Trial by trial: an antibody Fv against a DUF2653 domain-containing protein

The starting design is an antibody Fv, a VH and a VL, set against a DUF2653 domain-containing protein from Sporosarcina. Every structure here, and every verdict on binding, comes from computation and not from an experiment. Residues are numbered sequentially along each chain.

The target sequence is: MEPLIISEQDIINSICLFMSHEKEIEPDEVEVELIYDDEAEMAFTAETCIQSETELIPTSKMIAALRLWIDLYTDLDGISAGIQLHFNENDGIYATVR

The starting design is: VH: EVQLVQSGAEVKKPGASVKVSCKASGYTISSYGTYWVRQAPGQGLEWIGEINLLFNIINFNEKFKSRATLTVDTSTSTAYLELSSLRSEDTAVYYCARGYFMDYWGQGTLVTVSS VL: DIQMTQSPSSLSASVGDRVTITCKASQNIGNLLAWFQQKPGKAPKGLIRSATTLESGVPSRFSGSGSGTDFTLTISSLQPEDFATYYCQQAKGPPTTFGQGTKVEIK

Predicted complex (target, then binder):
């Protein structure tokens, strides 16, 4: 069975949605930058900026945002889904869902 | 102020199509999903589908998938539901709503299908 | 598809009563649940999002609780304007589904 692929832009937008839900603000108020650093303890993180305040988003929260997206927009179960983050030079950061 | 204003009531014959509009103001329509829900007389709420331009997603209740079309015109900030091959059981009030928790609703559009 | 079962289907109550409406999901939906109030001839109005968060402008006598599969809407002291039909909605996944509604009537 082919895994579902979540693009870099969809990961960014999922974090916007998740933070808007968590912070009770509009999604377009959230700016997101995804970060890959294979030398760091957490290779995948994100930085959000809301009204000039920045926050580092750990990998676990990025995964939580993707679980919300999976629940809302796919027929998969975000709670039980196997989610992996990946990086390559062509696609940037993306996720696979099993 | 967030507002969703829908087009007026429609009377249709079986087999016809209807196109209901939903004009959004007070927010950027492409930043939220637009949800369509209907309510037959004396009945509960039934989800028809959703369109979300941010994720390029259109999802339908399987019941309507073959007959429903959802679009958004961002230049006019208007979402549309088109339902074809109408039957008498499609008589209902049709609502648009914003976002997955449907925090704002249009006023509703009565579509009556009678022979 | 996720089925939402509301209880009761209707109830009669007096002004000042504490009213409790329950909603059960056929599978775990986390906190992806909303409550709505609908008066005859009107569109539904959001009351609660995320199972427990009051929508703006909703009186504090309304509260929501629960997570997972079992959810409750409570009206602590019923007012005349609260006689309406109440719906729960799950947002976990397509299709989004509603409970069948609970009609709250004057006793």
């Amino acid at each position: 069975m082919e895994p579902l692929i979540i693009s870099e832009q969809d990961i960014i937008n999922s974090i916007c949605l998740f933070m808007s839900h968590e912070k009770e603000i509009e999604p377009d108020e959230v700016e997101v930058e995804l970060i890959y650093d294979d030398e760091a303890e957490m290779a995948f993180t994100a930085e959000t900026c809301i009204q000039s305040e920045t926050e580092l988003i750990p990998t676990s929260k990025m995964i939580a945002a993707l679980r919300l997206w999976i629940d809302l927009y796919t027929d998969l179960d975000g709670i039980s889904a196997g989610i992996q983050l990946h990086f390559n030079e062509n696609d940037g950061i993306y996720a696979t869902v099993r | 102020e967030v507002q969703l204003v829908q087009s007026g009531a429609e009377v249709k014959k079986p087999g016809a199509s209807v196109k209901v509009s939903c004009k959004a103001s007070g927010y950027t329509i492409s930043s939220y999903g637009t949800y369509w829900v209907r309510q037959a007389p004396g009945q509960g709420l039934e989800w028809i589908g959703e369109i979300n331009l941010l994720f390029n997603i259109i999802n339908f209740n399987e019941k309507f998938k073959s007959r429903a079309t959802l679009t958004v015109d961002t230049s006019t900030s208007t979402a549309y539901l088109e339902l074809s091959s109408l039957r008498s059981e499609d008589t209902a009030v049709y609502y648009c709503a914003r976002g997955y928790f449907m925090d704002y609703w249009g006023q509703g559009t009565l579509v009556t299908v009678s022979s | 598809d996720i089925q939402m079962t509301q209880s009761p289907s209707s109830l009669s109550a007096s002004v000042g009563d504490r009213v409790t409406i329950t909603c059960k999901a056929s599978q775990n939906i986390g906190n992806l649940l909303a409550w709505f109030q609908q008066k005859p001839g009107k569109a539904p109005k959001g009351l609660i999002r995320s199972a427990t968060t009051l929508e703006s402008g909703v009186p504090s006598r309304f509260s929501g609780s629960g997570s997972g599969t079992d959810f409750t809407l409570t009206i602590s002291s019923l007012q005349p304007e609260d006689f309406a039909t109440y719906y729960c909605q799950q947002a976990k996944g397509p299709p989004t589904t509603f409970g069948q509604g609970t009609k709250v009537e004057i006793k």

The starting design sits across helical residues of the target and the loops beside them. From VH, F55 reaches into a patch made by the target's D10, N13, S14, L17, W69 and Y73, while L54 meets N13. Y32 and R98 of VH both engage the target's E26, Y100 packs against L17 and L72, and N52 hydrogen-bonds to Y73. From VL, R49 forms a salt bridge with the target's E24, S50 hydrogen-bonds to H21, and the stretch K92, G93 and P94 follows the target from D71 to D77. Each mutant below is built on the running best, which at first is this design.

We begin with VH L54F/VL G30K. Relative to the running best, the pair is predicted to make the interaction with the target stronger. L54 of VH packs on the target's N13 and hydrogen-bonds to it through its backbone. F54 keeps both contacts and adds packing on C16 and P27, though neighbouring F55 loses its contact with D10. G30 of VL has no steady contact, whereas K30 forms a salt bridge with D71 and packs on I79. A larger aromatic surface and a positive charge near an acidic residue plausibly both help, but the pair does not show how much each contributes. Both mutations are carried forward.

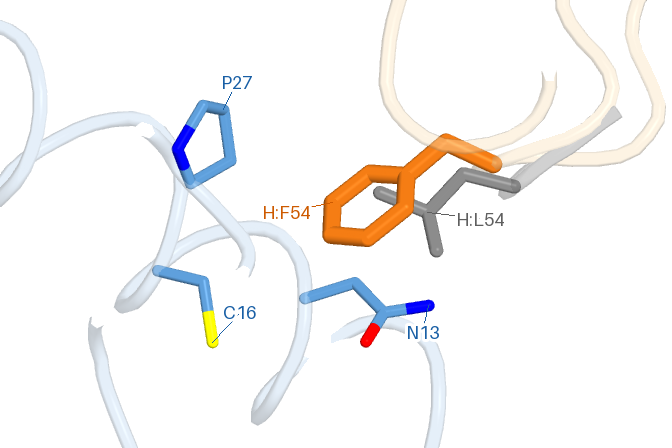
Close-up of VH L54F with the target's N13, C16 and P27; the old side chain is gray, the new one orange and the target's residues blue. Only one of the repeated predictions is pictured each time, with dashes for its possible hydrogen bonds; the description keeps to bonds found in a majority of the models.

The next mutant is VL G93I. Binding was evaluated computationally for this single mutation, which is predicted to hurt binding badly. G93 pairs with the target's D71, backbone to backbone. With I93 the model no longer settles on a reliable placement, so no new contacts can be read. Probably the bulk of isoleucine is hard to fit where glycine lies so close to the target. The running best stays as it was.

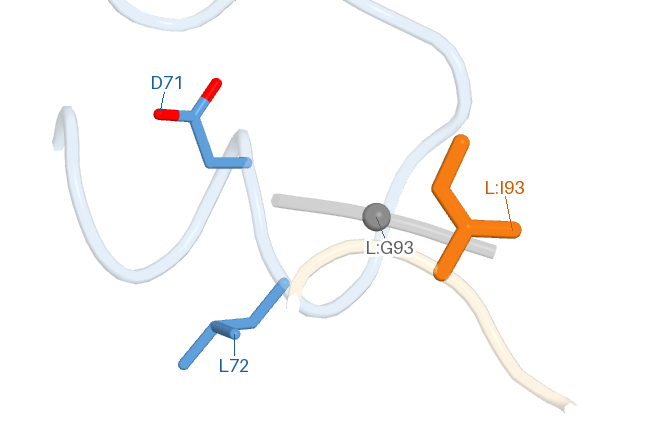
Close-up of VL G93I with the target's D71 and L72.

Now take VH R98T/Y100I. If it is tested, it should come out far behind the running best, according to the predictions. R98 makes a salt bridge with the target's E26, and Y100 packs on L17 and L72. Neither replacement is placed with confidence. Threonine has no charge to offer E26 and isoleucine has no aromatic ring, so either loss could matter, and the pair cannot separate them. Neither mutation is kept.

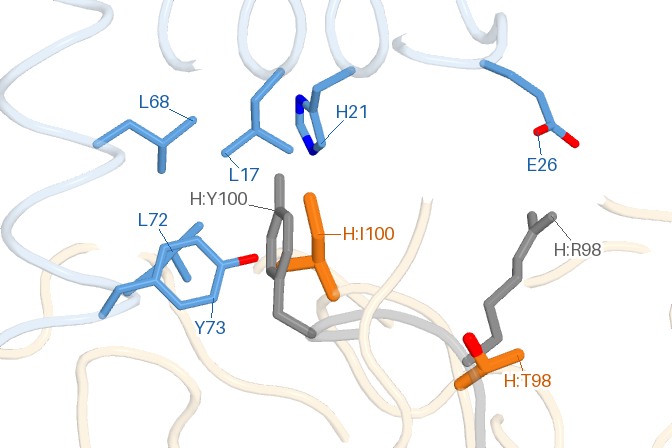
Close-up of VH Y100I and R98T with the target's L17, H21, E26, L68, L72 and Y73.

Consider VH Y32K. Relative to the running best, the predicted affinity of this binder for the target is greatly lowered. Y32 hydrogen-bonds to the target's E26 and packs on E26 and P27. Lysine might look attractive beside an acidic residue, yet its modelled position is too uncertain to interpret. The likely inference is that positive charge does not make up for the lost aromatic ring. Y32 stays.

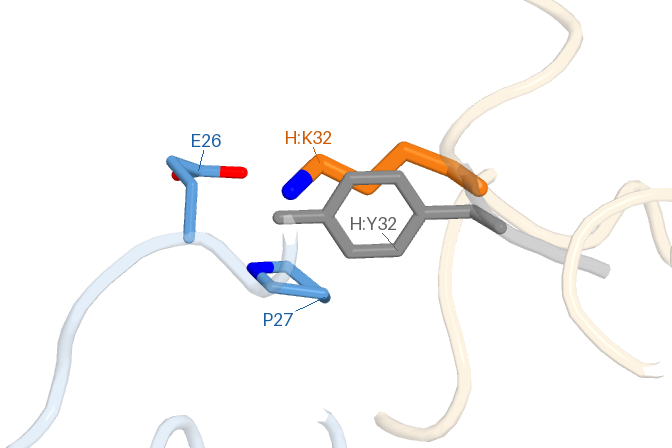
Close-up of VH Y32K, laid onto the earlier design's pose, with the target's E26 and P27.

VH Y100A tests position 100 by itself. Relative to the running best, it is predicted to make the interaction with the target much weaker. Y100 covers the target's L17 and L72, and the complex with A100 is not modelled reliably. Alanine is far smaller, so it probably leaves that greasy surface poorly covered. Because nothing else changes, the predicted loss belongs to this mutation. Y100 stays.

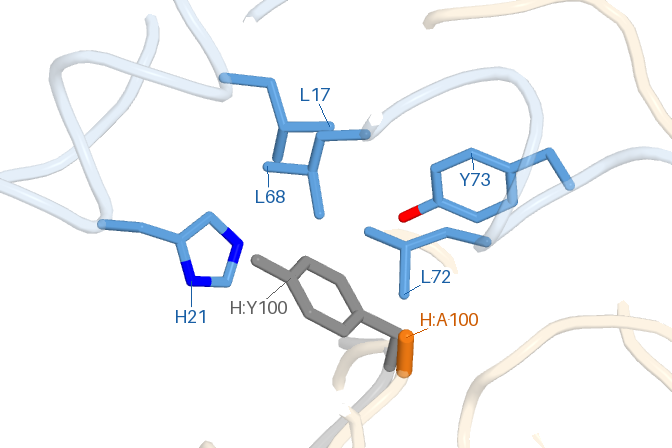
Close-up of VH Y100A with the target's L17, H21, L68, L72 and Y73.

In the next mutant, VH F55I/VL G93D, both chains change. Binding was evaluated by computation for the pair, which is predicted to hurt binding severely. F55 packs on the target's N13, S14, L17, W69 and Y73. In the mutant the binder takes up a different pose, with I55 against F18, H21 and E22 instead, and D93 makes no steady contact where G93 had paired with D71. Placing an aspartate near the acidic D71 is probably unfavorable, but the two mutations cannot be told apart. The running best is unchanged.

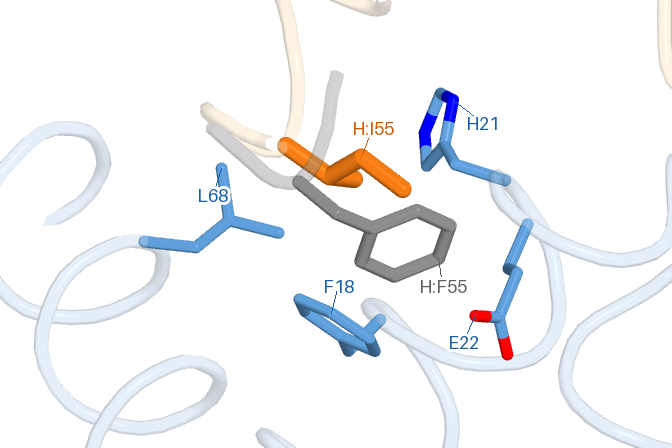
Close-up of VH F55I, with the old binder laid onto the new pose, and the target's F18, H21, E22 and L68.

VH Y32L/Y100R alters two tyrosines at once. If it is tested, it is expected to come out far behind the running best. Y32 serves the target's E26 and P27, while Y100 serves L17 and L72, and the model gives neither new side chain a dependable position. Both changes remove an aromatic ring, and arginine also brings charge towards a largely nonpolar spot; the share of each is unknown. Both tyrosines remain.

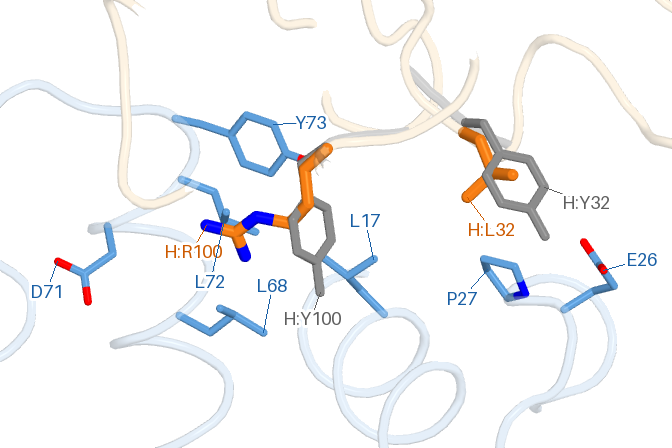
Close-up of VH Y100R and Y32L, laid onto the earlier design's pose, with the target's L17, E26, P27, L68, D71, L72 and Y73.

Consider VH F55L/VL S50R. Relative to the running best, the modelled affinity of this binder for the target is sharply lowered. F55 fills the patch around the target's L17, W69 and Y73, and S50 hydrogen-bonds to H21. The replacements cannot be located confidently. Leucine is still hydrophobic but lacks the ring, and arginine is much bulkier than serine, so either may be to blame. Neither is carried forward.

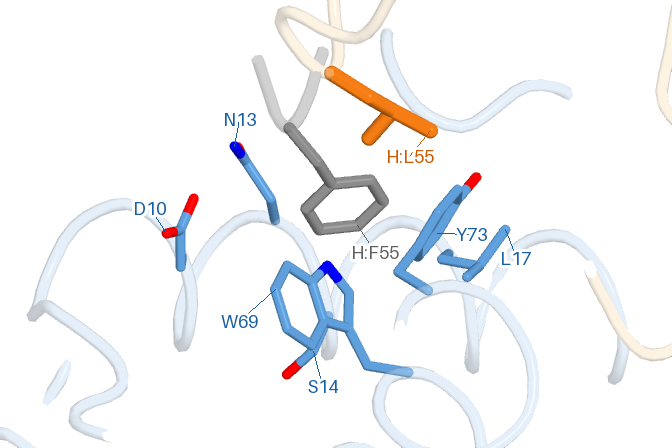
Close-up of VH F55L with the target's D10, N13, S14, L17, W69 and Y73.

VH Y32F/VL G93R comes next. Relative to the running best, this pair is predicted to make the interaction with the target far weaker. Phenylalanine keeps a ring for the target's E26 and P27 but lacks the hydroxyl needed to hydrogen-bond to E26. At 93, arginine puts a long side chain where glycine pairs with the backbone of D71. No trustworthy contacts emerge for either, and the pair does not say which change costs more. The running best stands.

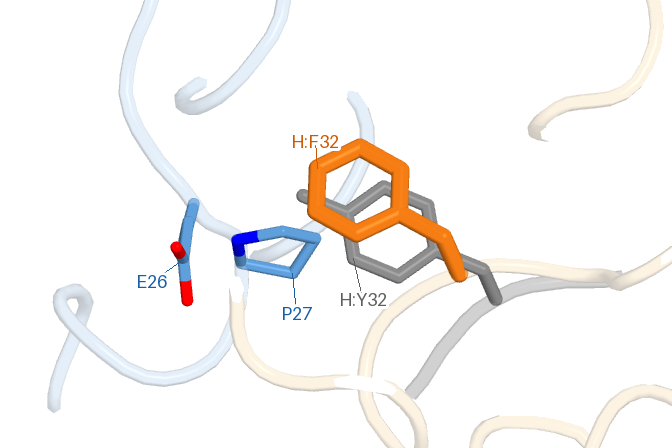
Close-up of VH Y32F with the target's E26 and P27.

The next mutant has one mutation, VH N52L. Binding was evaluated in the model for N52L, which is predicted to hurt binding strongly. N52 hydrogen-bonds to the target's Y73. Leucine's side chain cannot form such a bond, which probably explains much of the loss, although the model is too unsure of L52 to show what replaces it. N52 stays.

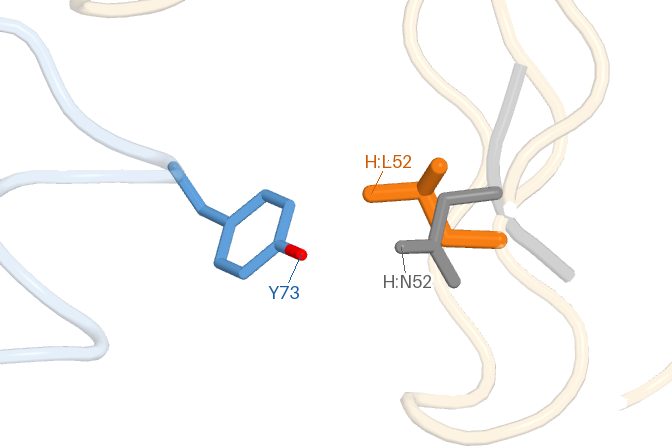
Close-up of VH N52L with the target's Y73.

VL T53Y changes a residue with no steady target contact. If it is tested, it should come out behind the running best, the predictions suggest, though not by the widest of margins. Y53 hydrogen-bonds to the target's E24 and packs on it, and L32 of VL gains packing on L72. These contacts look favorable, so they do not explain the result. T53 stays.

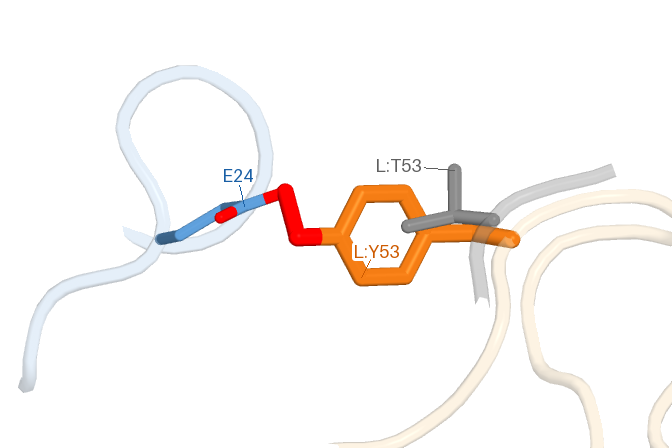
Close-up of VL T53Y with the target's E24.

Consider VL P95T. Relative to the running best, the predicted affinity of this binder for the target is greatly raised. Neither P95 nor T95 touches the target steadily. Elsewhere, K30 of VL adds a salt bridge with the target's D77 and packing on D71, and L32 packs on L72. Against that, E50 of VH loses Y73, I57 of VH loses W69, and R49 of VL loses its salt bridge with E24. With gains and losses this mixed, the contacts do not clearly account for so large a change. T95 is carried forward.

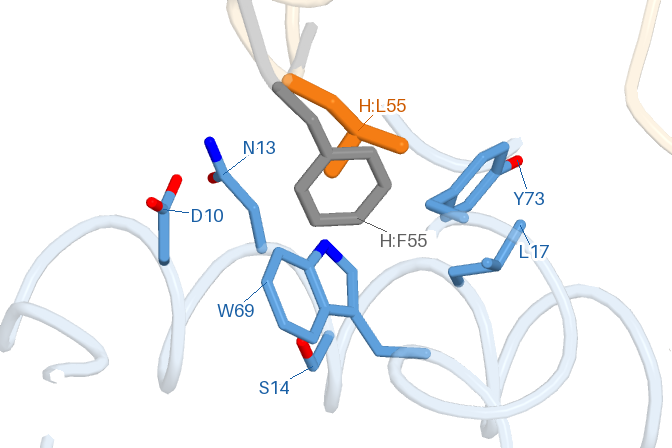
Close-up of VH F55L, laid onto the earlier design's pose, with the target's D10, N13, S14, L17, W69 and Y73.



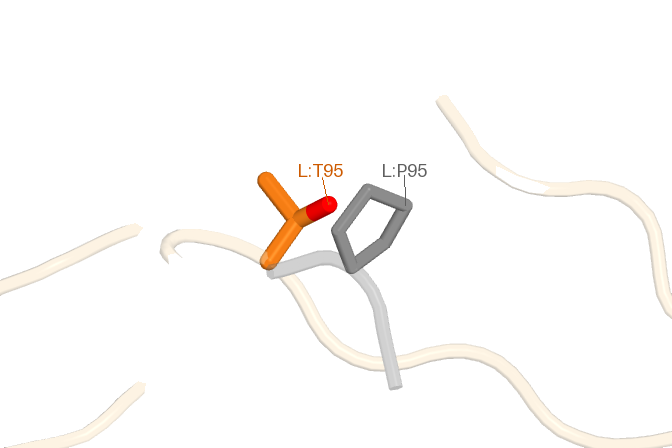

Close-up of VL P95T; no target residue is close enough to be drawn.One mutant belongs just before P95T and is compared with the running best as it stood then, without T95: VH F55L/VL R49L. Relative to that design, the pair is predicted to make the interaction with the target much weaker. F55 packs on the target's N13, S14, L17, W69 and Y73, and R49 forms a salt bridge with E24. Neither leucine is placed reliably. One change removes a ring and the other a charge, and the pair cannot divide the loss between them. Neither is kept, so the running best now carries F54 in VH with K30 and T95 in VL.

On that design comes VH Y32Q/VL P94I. Binding was evaluated computationally for the pair, which is predicted to hurt binding, though less drastically than many changes above. Q32 keeps a hydrogen bond to the target's E26 but loses the packing on E26 and P27. I94 holds P94's contacts with T74 and D75 and adds Y73. Nearby, K92 of VL gives up its hydrogen bonds to the backbone of D71 and T74, and its packing on D71, for a salt bridge with D71. R49 of VL regains E24, and S31 of VH packs on D28. The missing ring at 32 may contribute, but the pair leaves this open. The running best is unchanged.

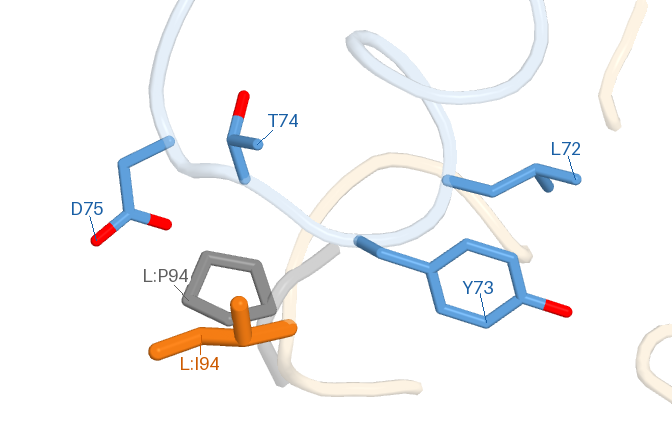
Close-up of VL P94I with the target's L72, Y73, T74 and D75.

VH Y32W/VL P94S revisits the same two positions. If it is tested, it is predicted to come out far behind the running best. W32 still packs on the target's E26 and P27 but loses the hydrogen bond to E26. S94 trades packing on T74 and D75 for hydrogen bonds to D75, through both backbone and side chain. K92 again swaps its backbone hydrogen bonds and packing for a salt bridge with D71, while L32 of VL packs on D71. Losing the tyrosine's hydrogen bond may matter, but the two mutations are not separated. Neither is kept.

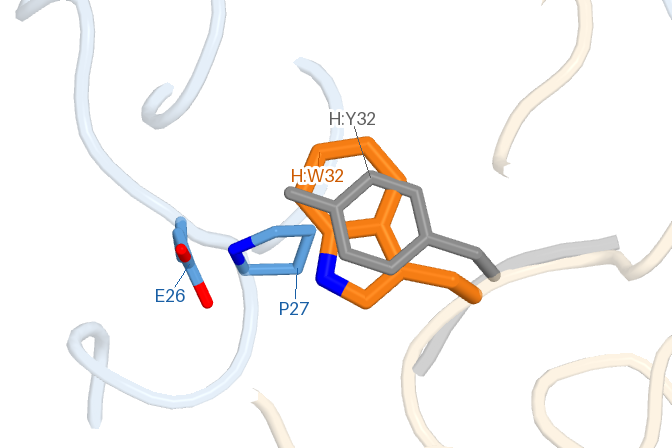
Close-up of VH Y32W with the target's E26 and P27.

The overall best is therefore the starting design with L54F in VH and G30K and P95T in VL, and it is predicted to bind far better than the start.

The final design is: VH: EVQLVQSGAEVKKPGASVKVSCKASGYTISSYGTYWVRQAPGQGLEWIGEINLFFNIINFNEKFKSRATLTVDTSTSTAYLELSSLRSEDTAVYYCARGYFMDYWGQGTLVTVSS VL: DIQMTQSPSSLSASVGDRVTITCKASQNIKNLLAWFQQKPGKAPKGLIRSATTLESGVPSRFSGSGSGTDFTLTISSLQPEDFATYYCQQAKGPTTTFGQGTKVEIK

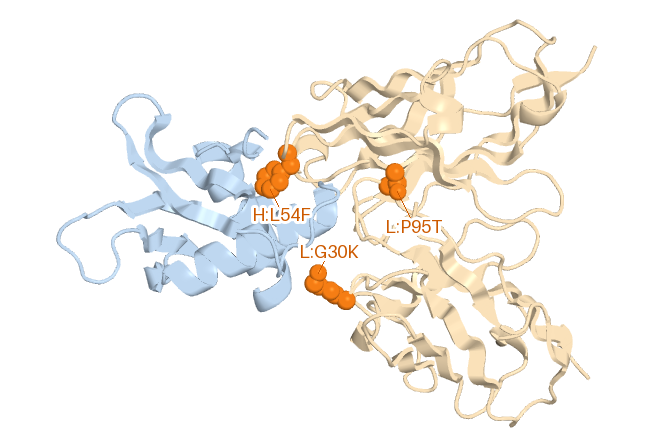
The whole final complex, with the target pale blue, the binder pale orange, and the side chains that differ from the start shown as orange spheres.

What does this target want from a binder? The predictions favor aromatic side chains from VH over its nonpolar patches. Y100 covers L17 and L72, and its replacement by alanine alone is costly. F55 sits among L17, W69 and Y73; isoleucine and leucine both fare badly there, though always alongside a second mutation. F54 reaches N13, C16 and P27 in the best design, but it arrived together with K30.

Polar partners matter too. Tyrosine at VH 32 offers both a ring for P27 and a hydrogen bond to E26. Lysine alone fails there, and the other replacements tried fall short only in company. N52 should keep its hydrogen bond to Y73, since leucine alone is predicted to be costly. R98 suits the acidic E26, although its loss was tested only together with a change at Y100.

From VL, the predictions favor a lysine at 30 near D71 and D77, and a glycine at 93, where isoleucine alone does great harm and aspartate and arginine appear only in losing pairs. Threonine at 95 is strongly favored for reasons the contacts leave unclear. Avoid bulk at 93 and the loss of the rings at VH 55 and 100, and do not assume that an extra contact pays: T53Y gains E24 and is still predicted to bind less well.